# Fitting a nanobody to SdpR

The target is SdpR, a bacterial transcriptional repressor. The site combines several helices, a short stretch of strand and a glycine-rich loop.

Target sequence: MARSPTTADAFAAIAEPRRREILGILAGGIGEAAERDVTWIVEELGWPQPQVSKHLGVLRKVGLVSVVRKGRRRMYSLNGEELRPVYEWVKAYERYWDHQLKRIKDRAEQMERESSLKERSSHSGRT

Starting nanobody: QVQLVESGGGLVQPGGSLRLSCAASRSISIFDVVGWYRQAPGKERESVASHSLFGYTEYADSVKGRFTISRDNAKNTVYLQMNSLKPEDTAVYYCTTRPFDSSDRSWGQGTQVTVSS

Folding the sequences together gives this model.
């Protein structure tokens, strides 16, 4: 008997960057949220079709995407409801992410200053 | 409903650049799809660029390689960097948002971009 996906299942599924890219595509870009067949997704991502199909299978198993048959095509779409626990978790940490982005920026700027100082010391020591 | 205010439009020569900004009245979730549409006189409004879940971006063919959408969540702002502008880019540019799982959009009031000699 299949069990309903849990919040843990959703987080495990999106831990893989390639599955996150697929979800972004299905959430839609210029238009609305989209139904896409495997061929369209393969062309958009430039990945081998077996890899796309494997990741779609994982997403379907945990309930993050649905598939329906339209004619001879299988059309995949995002189950937004099943992503809501992840959305709510991320929203609760919104201020934490803003702080971490500032820390990352400050650290990158520090590394740039340290690289400049290291470069000057190395250059100075060449006499 | 989120309120969106565009700025950064103006008159620019062909080949020039502009950066449009869109300030939101409250936080835009990283799960919101944000984008830019444009409408030239006598034409239908058309999608230009979008930024979706997990950083997926999409561009109209007519602007690929010239325009870049980005967002700064700390400033609650969406940007459109427009390079190598052409007279056919002349339009009112609108910022828009929608939830990732809905077609229910919020629209800005627009900013005019005019590309002319």
């Amino acid at each position: 008997m299949a069990r309903s996906p849990t919040t843990a299942d959703a987080f495990a599924a999106i831990a893989e960057p390639r599955r996150r890219e697929i979800l972004g595509i299905l959430a839609g870009g210029i238009g609305e949220a989209a139904e896409r067949d495997v061929t369209w997704i393969v062309e958009e991502l430039g990945w081998p079709q077996p890899q796309v199909s494997k990741h779609l299978g994982v997403l379907r198993k945990v309930g993050l995407v649905s598939v329906v048959r339209k004619g001879r095509r299988r059309m995949y779409s995002l189950n937004g409801e099943e992503l809501r626990p992840v959305y709510e978790w991320v929203k609760a940490y919104e201020r934490y992410w803003d702080h971490q982005l500032k820390r990352i920026k400050d650290r990158a700027e520090q590394m740039e200053r340290e690289s400049s100082l290291k470069e000057r010391s190395s250059h100075s020591g060449r006499t | 409903q989120v309120q969106l205010v565009e700025s950064g439009g103006g008159l620019v020569q062909p080949g020039g650049s502009l950066r449009l900004s869109c300030a939101a009245s409250r936080s835009i979730s990283i799960f919101d799809v944000v984008g830019w549409y444009r409408q030239a006189p006598g034409k239908e409004r058309e999608s230009v660029a979008s930024h979706s879940l997990f950083g997926y971006t999409e561009y109209a063919d007519s602007v690929k390689g010239r325009f870049t959408i980005s967002r700064d969540n700390a400033k609650n702002t969406v940007y459109l960097q427009m390079n190598s502008l052409k007279p056919e880019d002349t339009a009112v540019y609108y910022c828009t948002t929608r939830p990732f799982d809905s077609s229910d959009r919020s629209w800005g009031q627009g900013t005019q971009v005019t590309v002319s000699s």

No binder here has been made or tested, and all structures and outcomes are computed. Numbering runs sequentially along each chain, without an antibody scheme. Residues belong to the binder unless marked as the target's.

## Across the three binding loops

Problem: Does Y56L/R105L weaken predicted binding relative to the start?

Solution: Yes, it weakens it. In CDR2, Y56 lies against target G24 and I25 and hydrogen-bonds to target E44. Leucine reaches only target E21 and G24 and has no hydroxyl to offer. In CDR3, L105 trades a hydrogen bond to the target G31 backbone for contact with target I30. Either lost bond could matter.

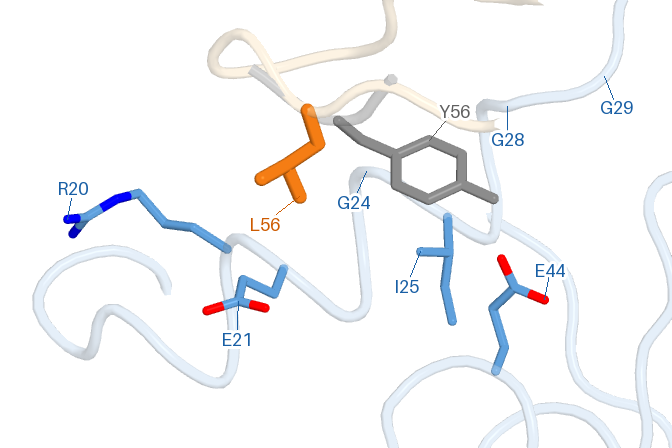
Y56L near target G24, I25 and E44, with the old side chain gray, the new one orange and target residues blue. Each close-up shows one of several predicted models, with close polar atoms joined by dashes; the text goes by what most predictions agree on, which may be fewer bonds.

Problem: Does S52E/S103W enhance predicted affinity over the start?

Solution: No, it is greatly diminished, and the model finds no reliable binding position. S52 in CDR2 hydrogen-bonds to the backbone of target G24 and G28, where a long, charged glutamate may not fit. S103 in CDR3 has no stable contact, but tryptophan's bulk could also interfere.

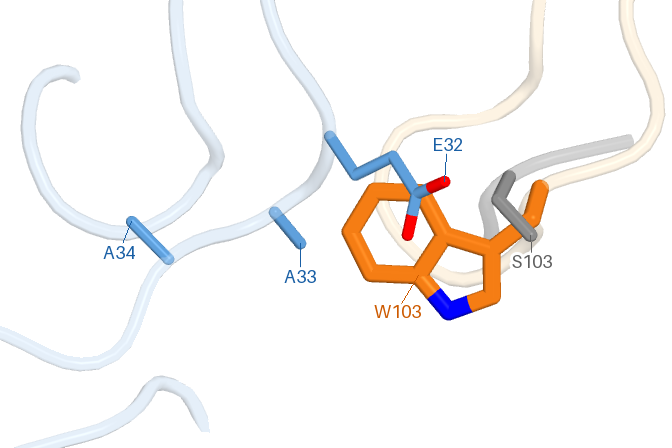
S103W overlaid on the earlier pose, beside target E32, A33 and A34.

Problem: Does D32N/P99Y help or hurt predicted binding?

Solution: It hurts. Position 32 in CDR1 makes no lasting contact either way. Y99 in CDR3 gains target Y87, but S47 and E58 lose their hold on the target loop as other residues take over target I30. An added aromatic contact need not improve the whole.

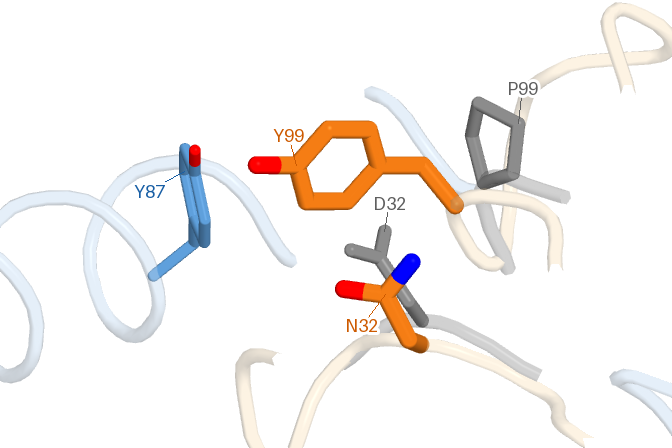
D32N/P99Y with target Y87.

Problem: Is S29A/F54L expected to bind more weakly than the start?

Solution: Yes, far more weakly, with no dependable pose. S29 in CDR1 only grazes target Y87, whereas F54 in CDR2 rests on target R20 and L23. Losing its broad ring is the likelier cause.

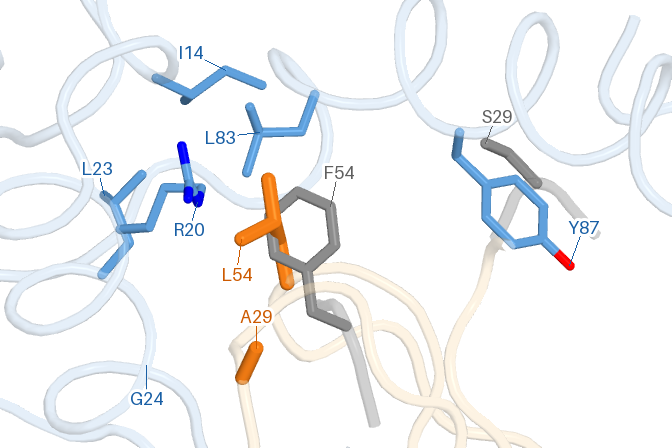
S29A/F54L with target R20, L23 and Y87.

## The hydrophobic surface and its rim

Problem: Does F31V/R105K enhance predicted affinity?

Solution: No, it is diminished. F31 in CDR1 covers target V86, Y87 and V90, and the smaller valine gives up the first of these. K105 still touches target G31 but loses arginine's hydrogen bond.

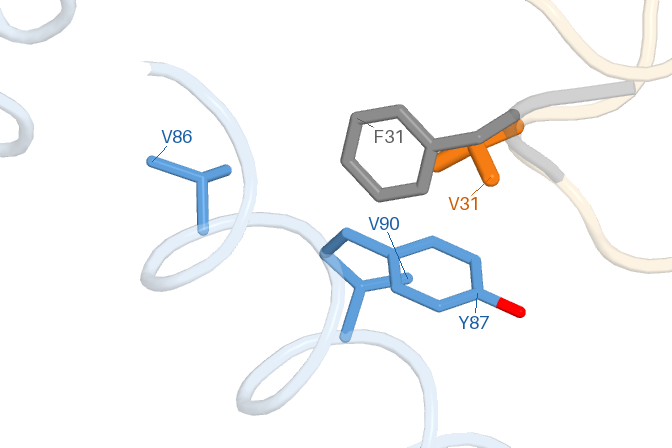
F31V against target V86, Y87 and V90.

Problem: Does S52T/L53F help or hurt in the model?

Solution: It hurts. In CDR2, F53 extends leucine's contact with target A27 to target L23, L78 and L83. T52 keeps the hydrogen bond to target G24 but drops the one to target G28, and D101 leaves target G80. Wider hydrophobic coverage does not ensure a better fit.

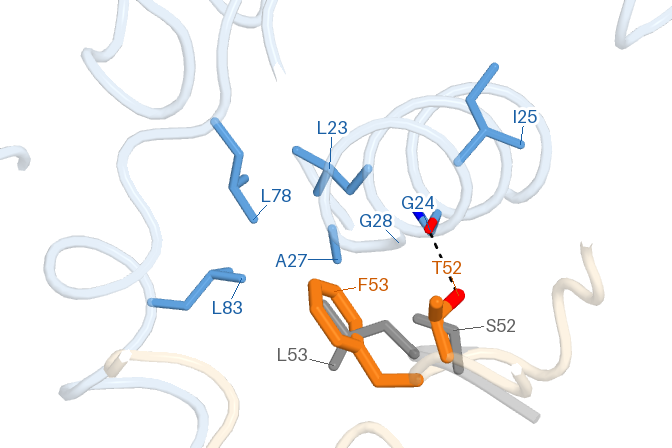
S52T/L53F among target L23, G24, A27, G28 and L83.

Problem: Does T96S/S103R weaken predicted binding?

Solution: No, it strengthens it, and both CDR3 edits carry forward. Position 96 has no stable contact before or after. R103 brushes target A27 and E32 through A34, while R98 gains a salt bridge to target E32. Extra positive charge may suit this acidic spot.

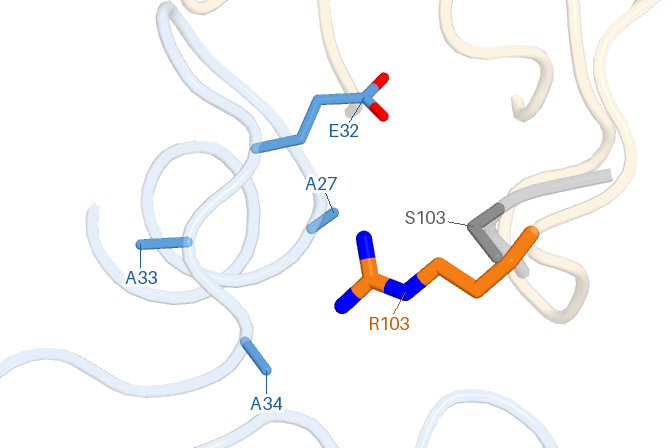
S103R near target A27, E32, A33 and A34.

Problem: Does F31M/F54I enhance predicted affinity over the best design so far?

Solution: No, it falls sharply, and no convincing pose emerges. Both replacements are hydrophobic, but neither has a flat ring. Shape probably matters against target Y87, target L23 or both.

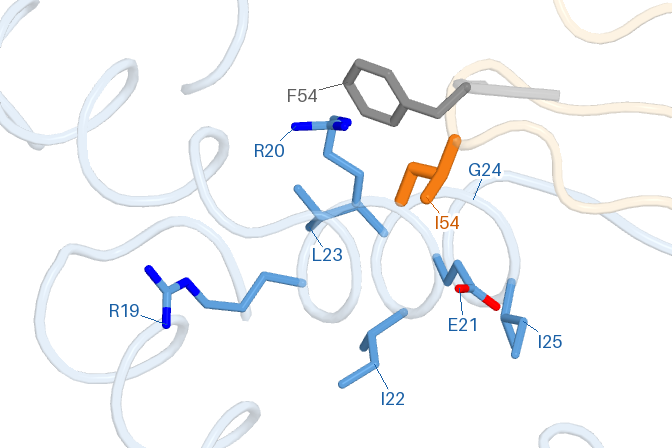
F54I overlaid on the earlier pose, near target R20 and L23.

## CDR2 and its CDR3 neighbors

Problem: Does Y56T/Y59D help or hurt predicted binding?

Solution: It hurts. T56 retains target G24 and I25 but no longer reaches target E44. Position 59 in CDR2 only skims target I30 either way. E58 also loses its salt bridge to target R36 and its contact with target W40.

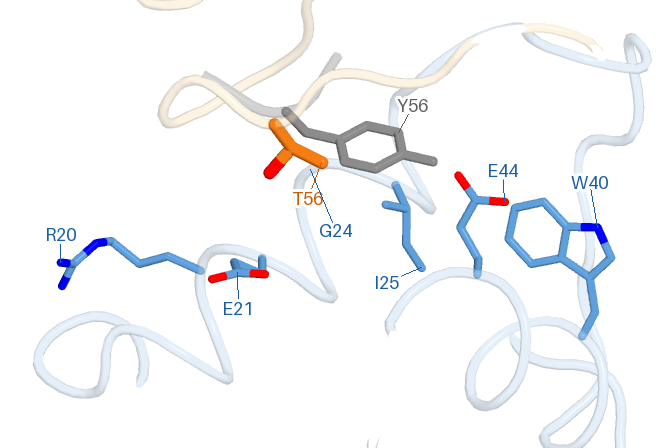
Y56T near target G24, I25, W40 and E44.

Problem: Is L53D/Y56L predicted to be weaker than the best design so far?

Solution: Yes, much weaker, with no trustworthy pose. Aspartate puts a charge where leucine meets nonpolar target A27. Y56L appeared earlier with a milder loss, which casts suspicion on L53D, although the other residues differ.

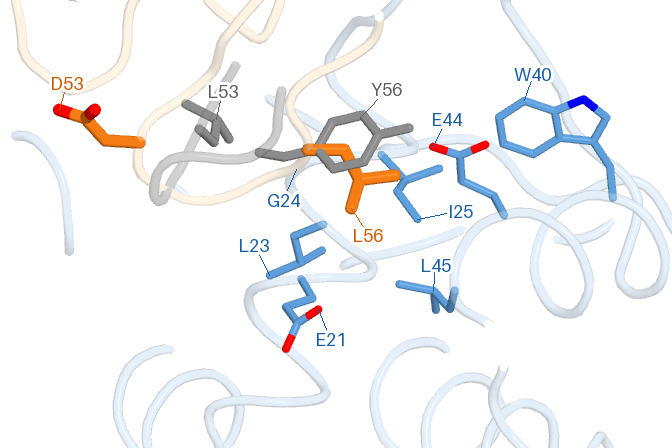
L53D/Y56L overlaid on the earlier pose, near target L23, G24 and E44.

Problem: Does S52T/R103S enhance predicted affinity?

Solution: No, it is diminished. T52 preserves the hydrogen bond to target G24 but rests less closely against it. Returning to S103 removes light contacts with the target loop, and R98 loses its salt bridge to target E32. This hints that R103 contributed to the earlier gain.

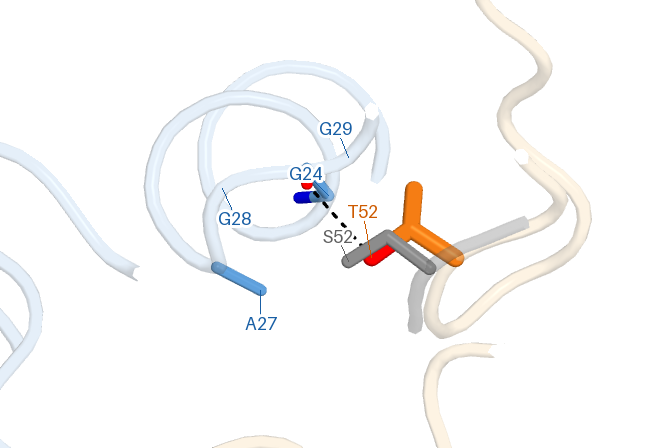
S52T beside target G24, A27, G28 and G29.

Problem: Does S27Y/R98Q help or hurt in the model?

Solution: It hurts. Y27 in CDR1 gains a hydrogen bond to target E94. However, the shorter, neutral Q98 loses both arginine's hydrogen bond to the target A27 backbone and its salt bridge to target E32. Those losses probably outweigh the gain.

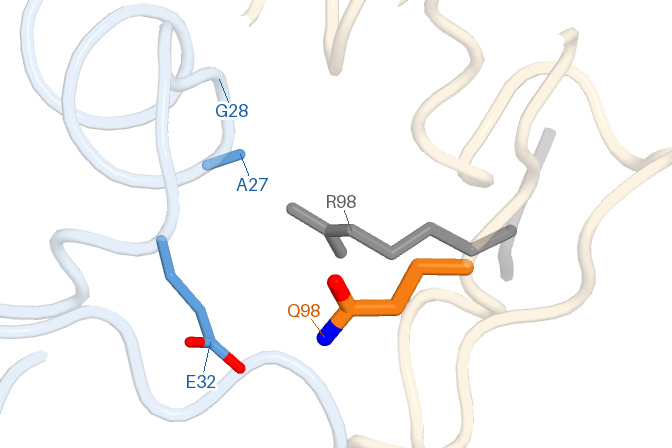
R98Q near target A27, G28 and E32.

Problem: Does Y56M/F100G weaken predicted binding?

Solution: Yes, severely, and the model cannot place the binder with confidence. Methionine lacks the hydroxyl that bonds to target E44. Glycine removes the CDR3 ring covering target G80, L83 and Y87, and may loosen the loop.

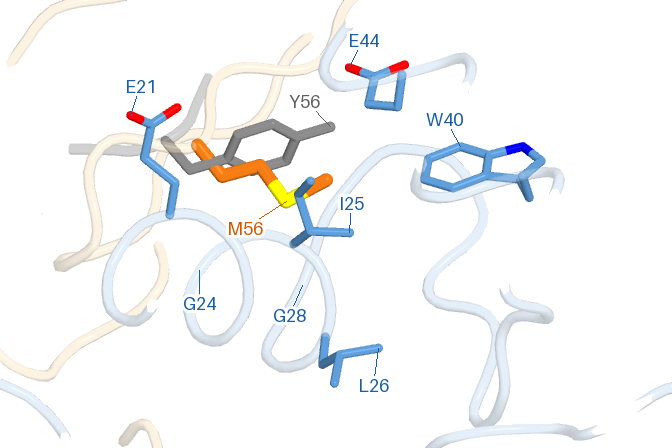
Y56M overlaid on the earlier pose, near target G24, I25 and E44.

## Along the glycine-rich loop and adjoining helices

Problem: Does E58L/P99L enhance predicted affinity over the best design so far?

Solution: Yes, it is enhanced, and both edits carry forward. E58 in CDR2 forms a salt bridge to target R36 but sits near the like charge of target E44. Neutral L58 instead lies against target G28, and position 99 still has no stable contact.

The binder shifts. L53 gains target L23 and L83, and framework Y37 hydrogen-bonds to the target G31 backbone, while the salt bridges from R98 and R105 to target E32 disappear. Less repulsion and better packing may explain the gain.

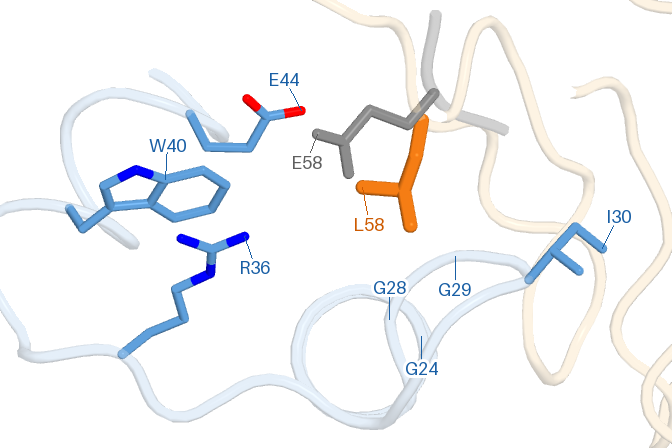
E58L among target G28, R36, W40 and E44.

Problem: Does F54Y/R103S help or hurt predicted binding?

Solution: It hurts badly. F54 nestles among target I14, R20, L23 and L83, which tyrosine merely grazes as the pose shifts. Its hydroxyl may be unwelcome in this largely nonpolar pocket. R103S also removes a salt bridge that R103 now makes with target E81.

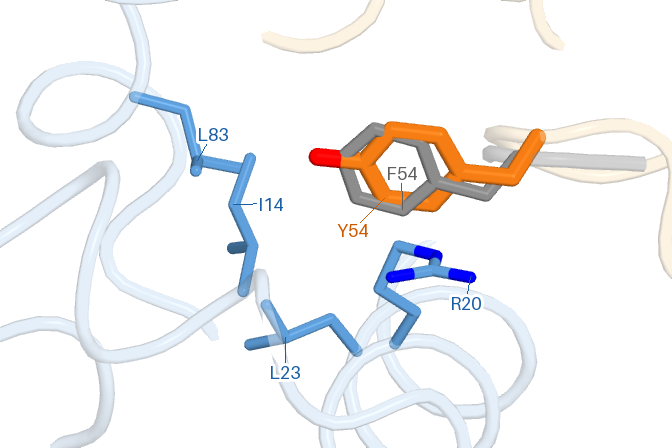
F54Y with target I14, R20, L23 and L83.

Problem: Is S52T/S102G predicted to be weaker than the best design so far?

Solution: No, it is stronger, and both edits are kept. T52 holds the hydrogen bond to target G24 and loses that to target G28. New hydrogen bonds join S50 to the backbone of target I30, and R98 to that of target G28. G102, like the serine before it, has no stable contact but may let CDR3 adjust. S52T also appears in two losing designs, so it cannot take the credit alone.

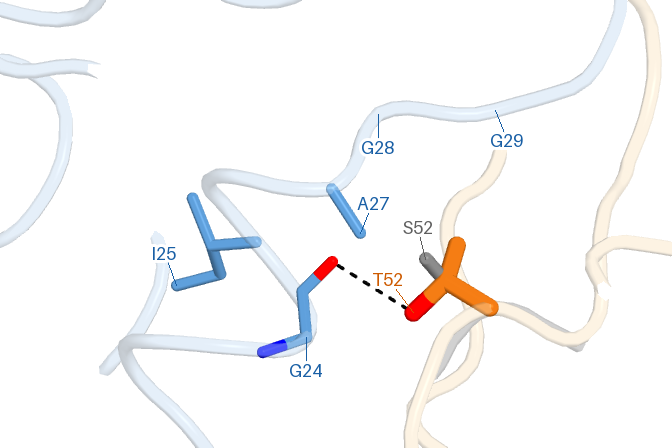
S52T beside target G24, A27, G28 and G29.

## The assembled interface

The best design overall carries S52T/E58L/T96S/P99L/S102G/S103R. It is predicted to bind far better than the start, with a confidently modelled interface.

Final sequence: QVQLVESGGGLVQPGGSLRLSCAASRSISIFDVVGWYRQAPGKERESVASHTLFGYTLYADSVKGRFTISRDNAKNTVYLQMNSLKPEDTAVYYCSTRLFDGRDRSWGQGTQVTVSS

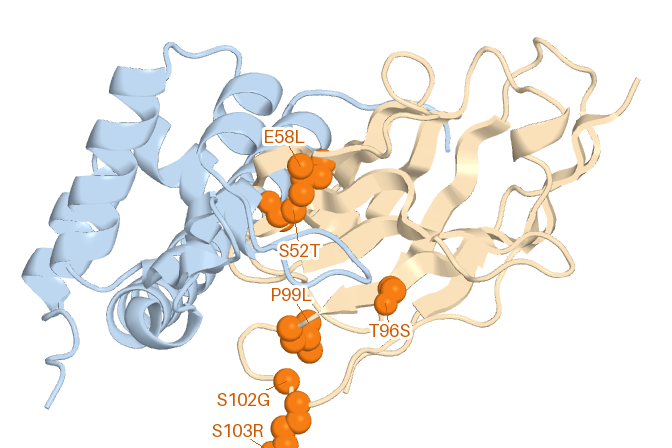
The final complex, with the target pale blue, the binder pale orange and side chains that differ from the start as orange spheres.

## What SdpR wants from a binder

Because the edits come in pairs, single-position preferences are inferences. The predictions favor phenylalanine at 31 over target V86, Y87 and V90, at 54 in the pocket around target L23, and at 100 against target L83 and Y87. They also favor leucine at 53 and tyrosine at 56, which reaches target E44.

Near the target's glycine-rich loop, they favor a small hydroxyl side chain at 52, leucine at 58, and arginine at 98 for backbone hydrogen bonds. Arginines at 103 and 105 are worth keeping, as is D101 opposite target R84.

The predictions argue against acidic residues at 52 or 53, smaller replacements for the aromatic residues, and even an added hydroxyl at 54. New contacts seldom appear to make up for disturbing these positions.